Researcher: The target is a DUF192 domain-containing protein from Hyphomicrobiales.

Its sequence is: MRLAVDPAPLIARTAAGDVAFSVEVADERGEHSAGLMFRESMPDDRGMLFVFPATQLRAFWMMNTIMALDIIFIREDGTVANIVHGKPFSPEPLESAGPVRYVLELKDGTAAAKGIAPGVHLVHPRMTTAN

The starting minibinder, of 84 residues, is: SLGEREADEFGRRLAAKKTPDEVLAIHREIEETFPGESGRPMRRRVMAVQVQGRWPELTPEEIDRALDKRERVESDNGTELIFQ

Backbone model:
Amino acid sequence: MRLAVDPAPLIARTAAGDVAFSVEVADERGEHSAGLMFRESMPDDRGMLFVFPATQLRAFWMMNTIMALDIIFIREDGTVANIVHGKPFSPEPLESAGPVRYVLELKDGTAAAKGIAPGVHLVHPRMTTAN
Amino acid sequence: SLGEREADEFGRRLAAKKTPDEVLAIHREIEETFPGESGRPMRRRVMAVQVQGRWPELTPEEIDRALDKRERVESDNGTELIFQ
């Protein structure tokens, strides 16, 4: 699945400054399940932002995902809850530490390289509680 | 049994398929064939066959351990499991 790149950047407000990503936005159930399934590569400045209709505990199962991913669980207020590292075709579920409303998937290693960690504030027009 | 043969066939189809649309369609068929709590043992059987197809070197014990974690997540109230 290839979605259009959203025109607004996703901004990570790290201790070392702002970092920008171009994101595809998955905001429907079919898009959430397809995700980055079978995608073979992605640039370091690209990601997929998952927007869910409610805040709840979430887990990802990567049995059809070829790329190693950073899976970034994001609270309703846009702060990073936890980050898990998805290995290709992992048979184990990858869980949020608590209720979350958004997920950002990046190429494996990008979060560490860019200073994205629990508590970092991520900003995008699709990550607003009222919207 | 007939249910077990259907579950095994679903698992083989999932291990063989390479497109998101095919995978999503197969999951809808599984939910229709083995719905609800009574269908859970057969849906687990589907997943075991899929995992074995992707990871031929895993032992039955390793597959069971991974699926136990998945079932715990699936059975938790308010937890949404996203497969991809």

Where does it sit?

Modeller: Its C-terminal strand pairs with the target strand running through Leu57, Ala59 and Trp61. Its helices cover target Trp61 and loops carrying Met37, Phe38, Met63 and Phe89 to Pro93. All structures and binding effects here are computed, not measured.

Researcher: With the start as the current lead, what does Lys17Tyr/Thr19Val do?

Modeller: It is predicted to be strongly deleterious. Both binder loop residues originally just graze target Phe38. The new design cannot be placed reliably, and those slight contacts do not explain why.

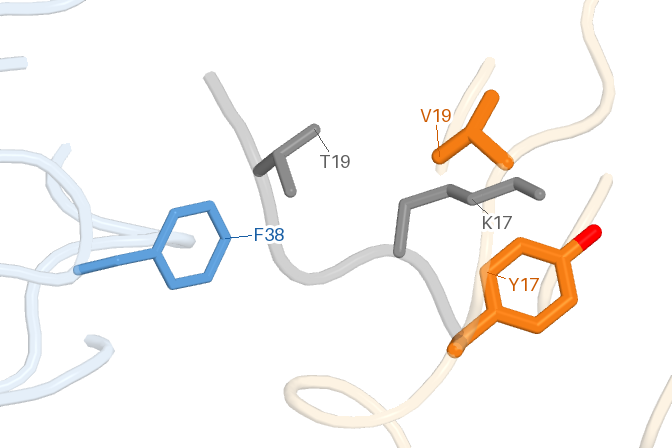
Lys17Tyr/Thr19Val overlaid on the earlier pose near target Phe38, with old side chains gray, new ones orange and target residues blue. Throughout, dashed lines are the polar contacts of just the one model drawn; a bond that most other predictions lack is treated as absent in the text.

Researcher: And Lys18Met/Gln50Trp?

Modeller: The prediction is neutral. Loop position 18 skims target Phe38 either way. In helix 3, Trp50 keeps glutamine's contact with target Met63 and adds Trp61, but the extra packing brings no clear advantage, so the start stays.

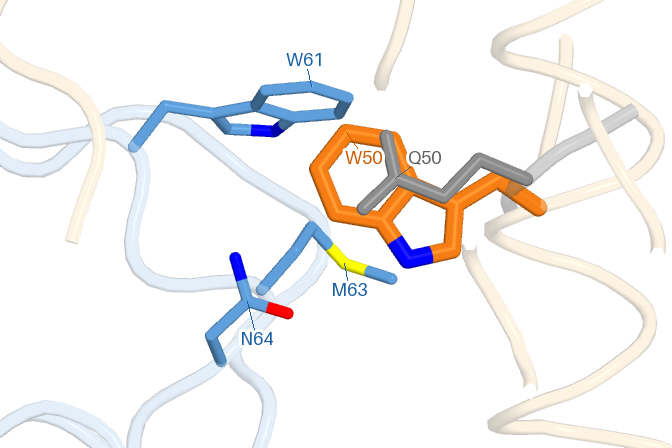
Gln50Trp with target Trp61, Met63 and Asn64.

Researcher: What about Lys69Ile/Ile82Trp?

Modeller: That gives a far poorer predicted binder, with no dependable pose. Lys69 in helix 4 forms a salt bridge with target Glu92, which isoleucine cannot make. Strand residue Ile82 rests against target Phe52 and Phe60, where tryptophan may be too bulky. Either change could be responsible.

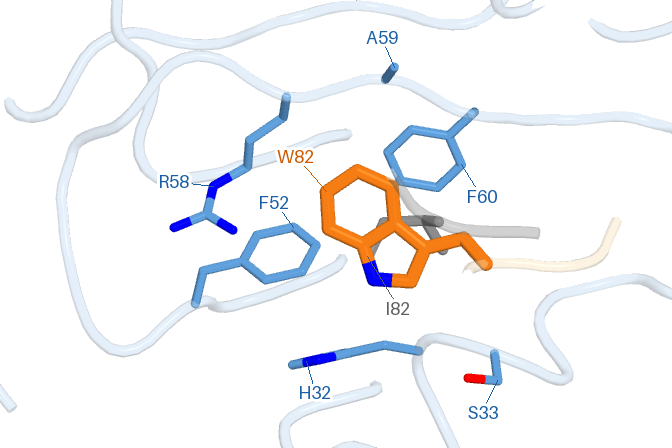
Ile82Trp with target His32, Ser33, Phe52 and Phe60.

Researcher: How does Pro20Tyr/Arg72Asn fare?

Modeller: It is predicted to be deleterious, and its placement is uncertain. Pro20 in helix 2 lies against target Ala34 and Met37, while Arg72 in helix 4 has no consistent target partner. A large ring may fit poorly in proline's place, though the two effects cannot be separated.

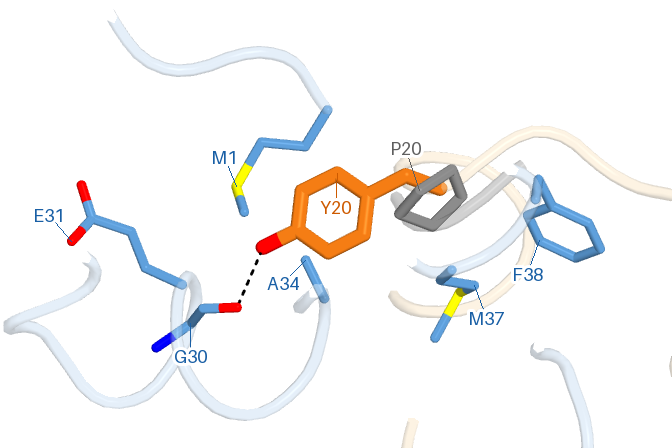
Pro20Tyr with target Ala34, Met37 and Phe38.

Researcher: And Ala66Thr/Lys69Ile, both in helix 4?

Modeller: This is a poorer predicted binder. In the current lead, Ala66 meets target Pro91, and Lys69 meets target Glu92 and Pro93. Losing the salt bridge is again a plausible cause, but there is no trustworthy pose to check.

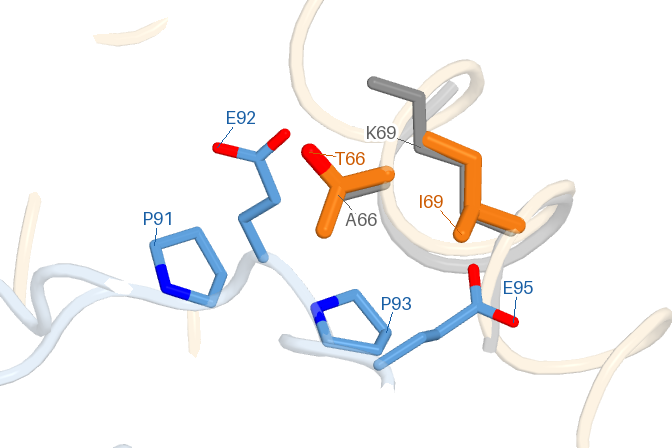
Ala66Thr/Lys69Ile with target Pro91, Glu92, Pro93 and Glu95.

Researcher: What happens with Arg70Tyr/Glu80Leu?

Modeller: The predicted effect is strongly deleterious, leaving the binding mode unresolved. Arg70 in helix 4 leans on target Trp61. Strand residue Glu80 makes backbone hydrogen bonds with target Leu57 and Ala59 and a salt bridge with Arg58. Leucine cannot pair with that charge, which may contribute.

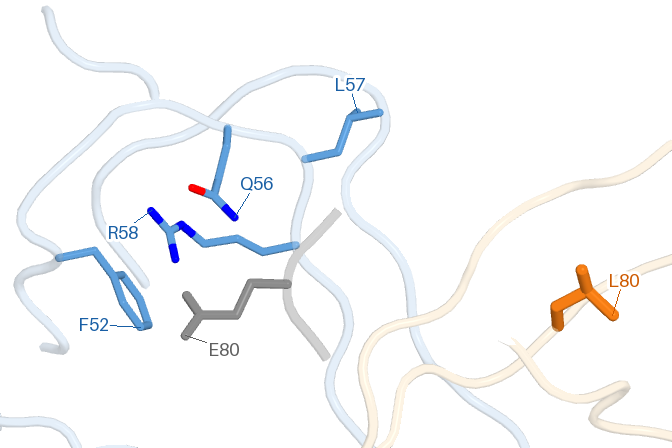
Glu80Leu overlaid on the earlier pose, with target Phe52, Gln56, Leu57 and Arg58.

Researcher: And Trp55Arg/Leu81Met?

Modeller: It is a far better predicted binder and becomes the current lead. Loop residue Arg55 keeps tryptophan's packing against target Phe89 and its hydrogen bond to that backbone. It gives up target Pro91, which binder Leu58 now covers. In the strand, Met81 touches target Ala59 as leucine does. Some contacts disappear, including binder Gly78's backbone bond to target Leu57, so the contacts do not readily explain so large a gain.

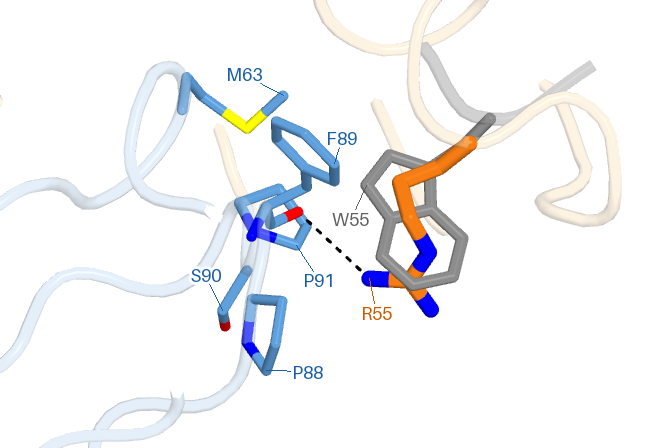
Trp55Arg with target Met63, Phe89 and Pro91.

Researcher: What does Arg70Ile/Val73Ile do in helix 4?

Modeller: It is predicted to be beneficial, and both changes join the current lead. Ile70 keeps target Trp61 and adds Pro93, while Ile73 keeps target Pro93 and Glu95 and adds Ala59. Binder Met81 also reaches target Phe60 and Trp61, and binder Gly78 regains its backbone bond. Branched hydrocarbon side chains plausibly suit this largely nonpolar patch, though neither change can be credited alone.

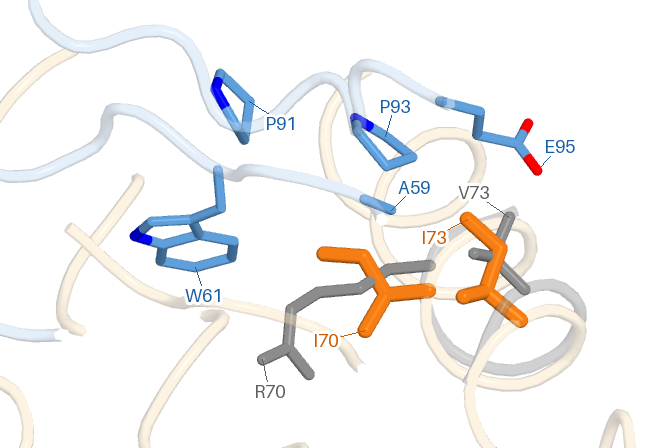
Arg70Ile/Val73Ile with target Ala59, Trp61, Pro93 and Glu95.

Researcher: How about Val23Trp/Glu80His?

Modeller: That design is a far poorer predicted binder. Val23 in helix 2 contacts target Met37, Phe38 and Asn64, whereas tryptophan keeps only Met37. His80 loses both the backbone pairing and the salt bridge, merely brushing target Arg29. This suggests the strand has shifted out of place.

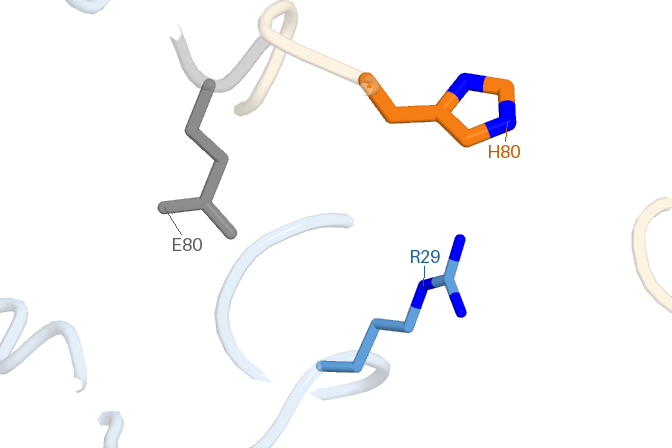
Glu80His near target Arg29, with the old binder overlaid on the new pose.

Researcher: And Lys18Tyr/Glu80Asp?

Modeller: It is predicted to be neutral and is not carried forward. Tyr18 makes fuller contact with target Phe38. Asp80 preserves the backbone bonds and the salt bridge to target Arg58, so a shorter acid appears tolerable.

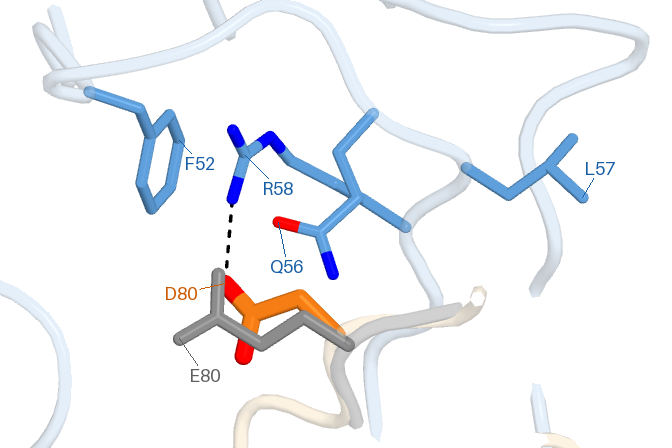
Glu80Asp with target Phe52, Gln56, Leu57 and Arg58.

Researcher: What comes of Val51Leu/Lys69Ser?

Modeller: The pair is predicted to be deleterious. In helix 3, Leu51 retains target Met63 and Pro91 but loses valine's contact with Trp61. Ser69 replaces the salt bridge to target Glu92 with a hydrogen bond. Binder Met81 also loses target Phe60 and Trp61, so looser packing and the missing charge could both matter.

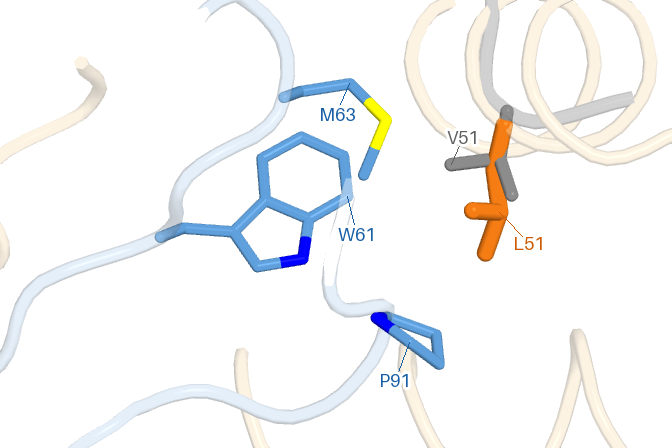
Val51Leu with target Trp61, Met63 and Pro91.

Researcher: And Arg55Gln/Glu80Gln?

Modeller: Predicted binding is about unchanged, so the current lead stays. Gln55 holds target Phe89 much as arginine does. Gln80 keeps the strand pairing and hydrogen-bonds to target Arg58. At both positions, hydrogen bonding may matter more than charge.

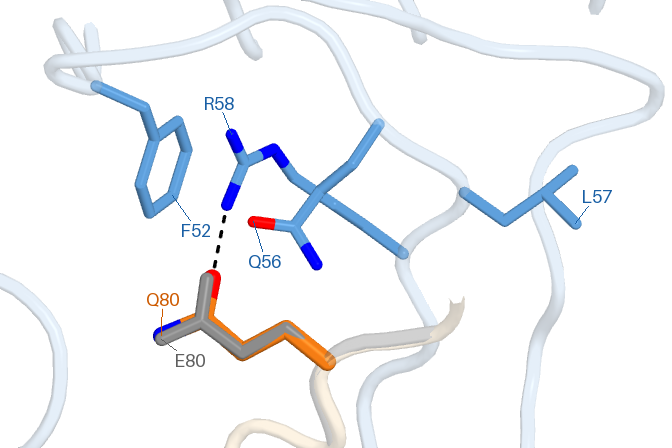
Glu80Gln with target Phe52, Gln56, Leu57 and Arg58.

Researcher: What about the loop changes Leu58Val/Gly78Leu?

Modeller: They make a poorer predicted binder. The shorter Val58 no longer reaches target Pro91. Leu78 loses glycine's backbone bond to target Leu57 and only grazes Gln56 and Leu57. Glycine's flexibility may help the chain enter the strand, although either loss could count.

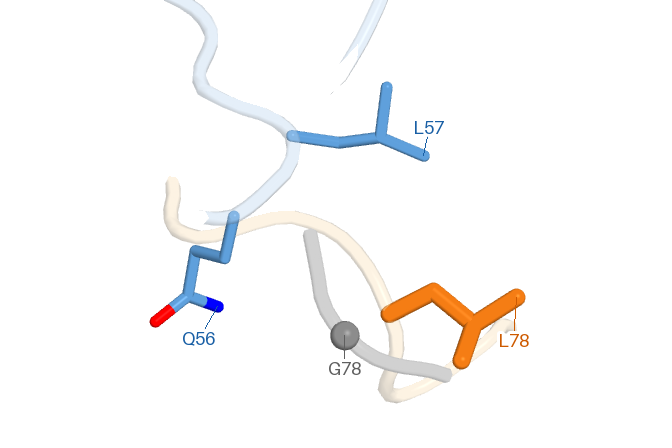
Gly78Leu with target Gln56 and Leu57.

Researcher: How does Pro20Met/Thr79Trp compare?

Modeller: It is predicted to be deleterious. Met20 keeps target Met37 and adds Met1 and Ala34. Strand residue Thr79 touches only target Leu57, while tryptophan also reaches Arg58, Ala59 and Glu95 and makes a backbone hydrogen bond to Gln56. These added contacts do not explain the decline.

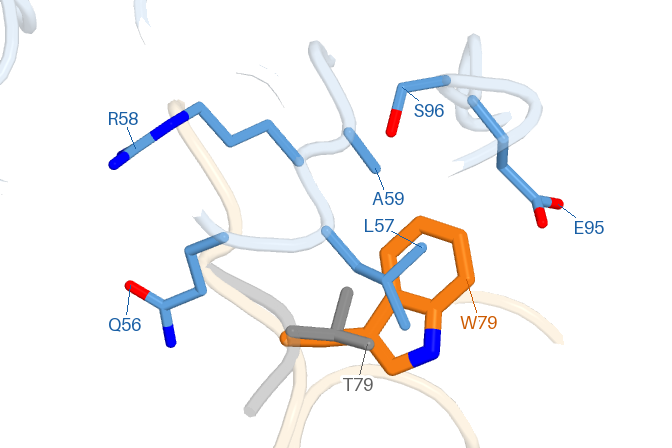
Thr79Trp with target Gln56, Leu57, Arg58, Ala59 and Glu95.

Researcher: And Met47Ile/Glu80Leu?

Modeller: The prediction is strongly deleterious, with no reliable placement. Met47 in helix 3 lies against target Trp61, where a branched residue may fit differently. Leu80 again removes the polar partner of target Arg58. That repetition casts suspicion on leucine without isolating it.

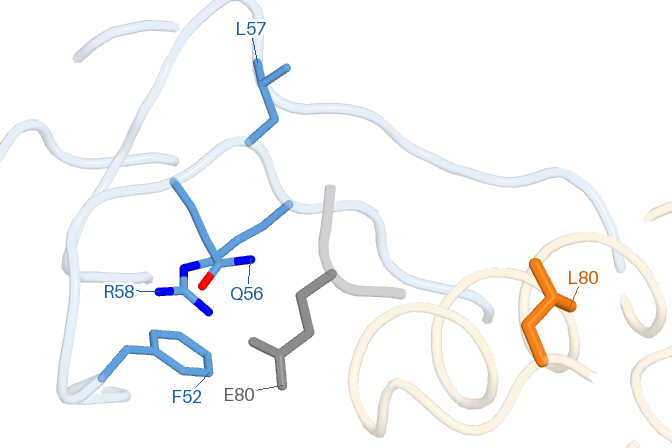
Glu80Leu superimposed on the earlier pose, with target Phe52, Gln56, Leu57 and Arg58.

Researcher: What does Lys17Ala/Thr79Ala do?

Modeller: It gives a better predicted binder, which becomes the current lead. Ala17 still just skims target Phe38, Ala79 still meets target Leu57, and binder Gln50 gains contact with target Trp61. Small side chains seem sufficient here, but the source of the gain is unclear.

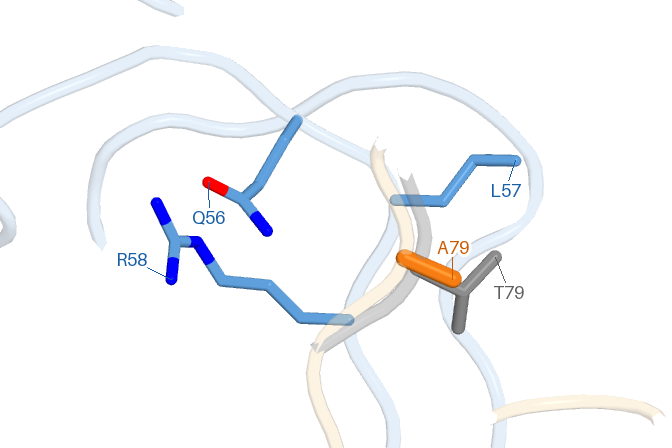
Thr79Ala with target Gln56, Leu57 and Arg58.

Researcher: Which design ranks highest overall?

Modeller: The one carrying Lys17Ala/Trp55Arg/Arg70Ile/Val73Ile/Thr79Ala/Leu81Met. It is a far better predicted binder than the start, with a confidently modelled interface.

Its sequence is: SLGEREADEFGRRLAAAKTPDEVLAIHREIEETFPGESGRPMRRRVMAVQVQGRRPELTPEEIDRALDKIERIESDNGAEMIFQ

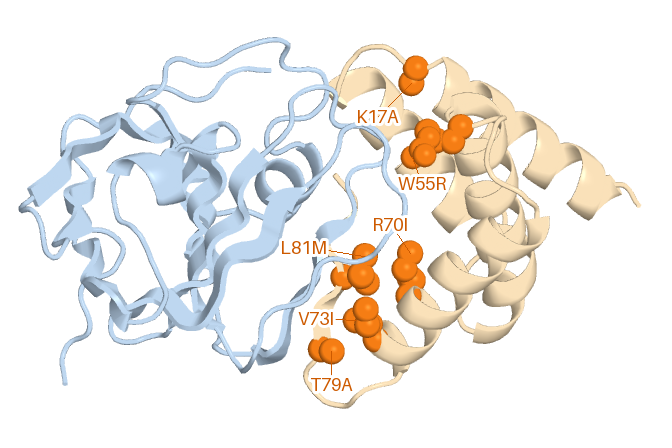
The final complex, with the target pale blue, the binder pale orange and side chains that differ from the start as orange spheres.

Researcher: So what does this target want from a binder?

Modeller: The predictions favor backbone pairing from binder Gly78 to Gln84, along target Leu57 to Asn64. Within that binder segment they favor glycine at 78, a small residue at 79, methionine at 81 and isoleucine at 82. Position 80 accepts glutamate, aspartate or glutamine as a partner for target Arg58.

Around target Trp61 and Pro93, they favor moderately sized nonpolar binder residues: Met47, Val51, Ile70 and Ile73. Binder Leu58 covers target Pro91, binder Lys69 pairs with target Glu92, and arginine or glutamine at 55 bonds to the backbone of target Phe89. The binder's compact Pro20 and Val23 suit target Met37 and Phe38.

The predictions disfavor designs with bulkier residues at binder positions 20, 23, 78, 79 or 82, leucine or histidine at 80, or isoleucine or serine at 69. Every change comes paired with another, so these preferences are inferences, and extra contact alone does not ensure a better predicted binder.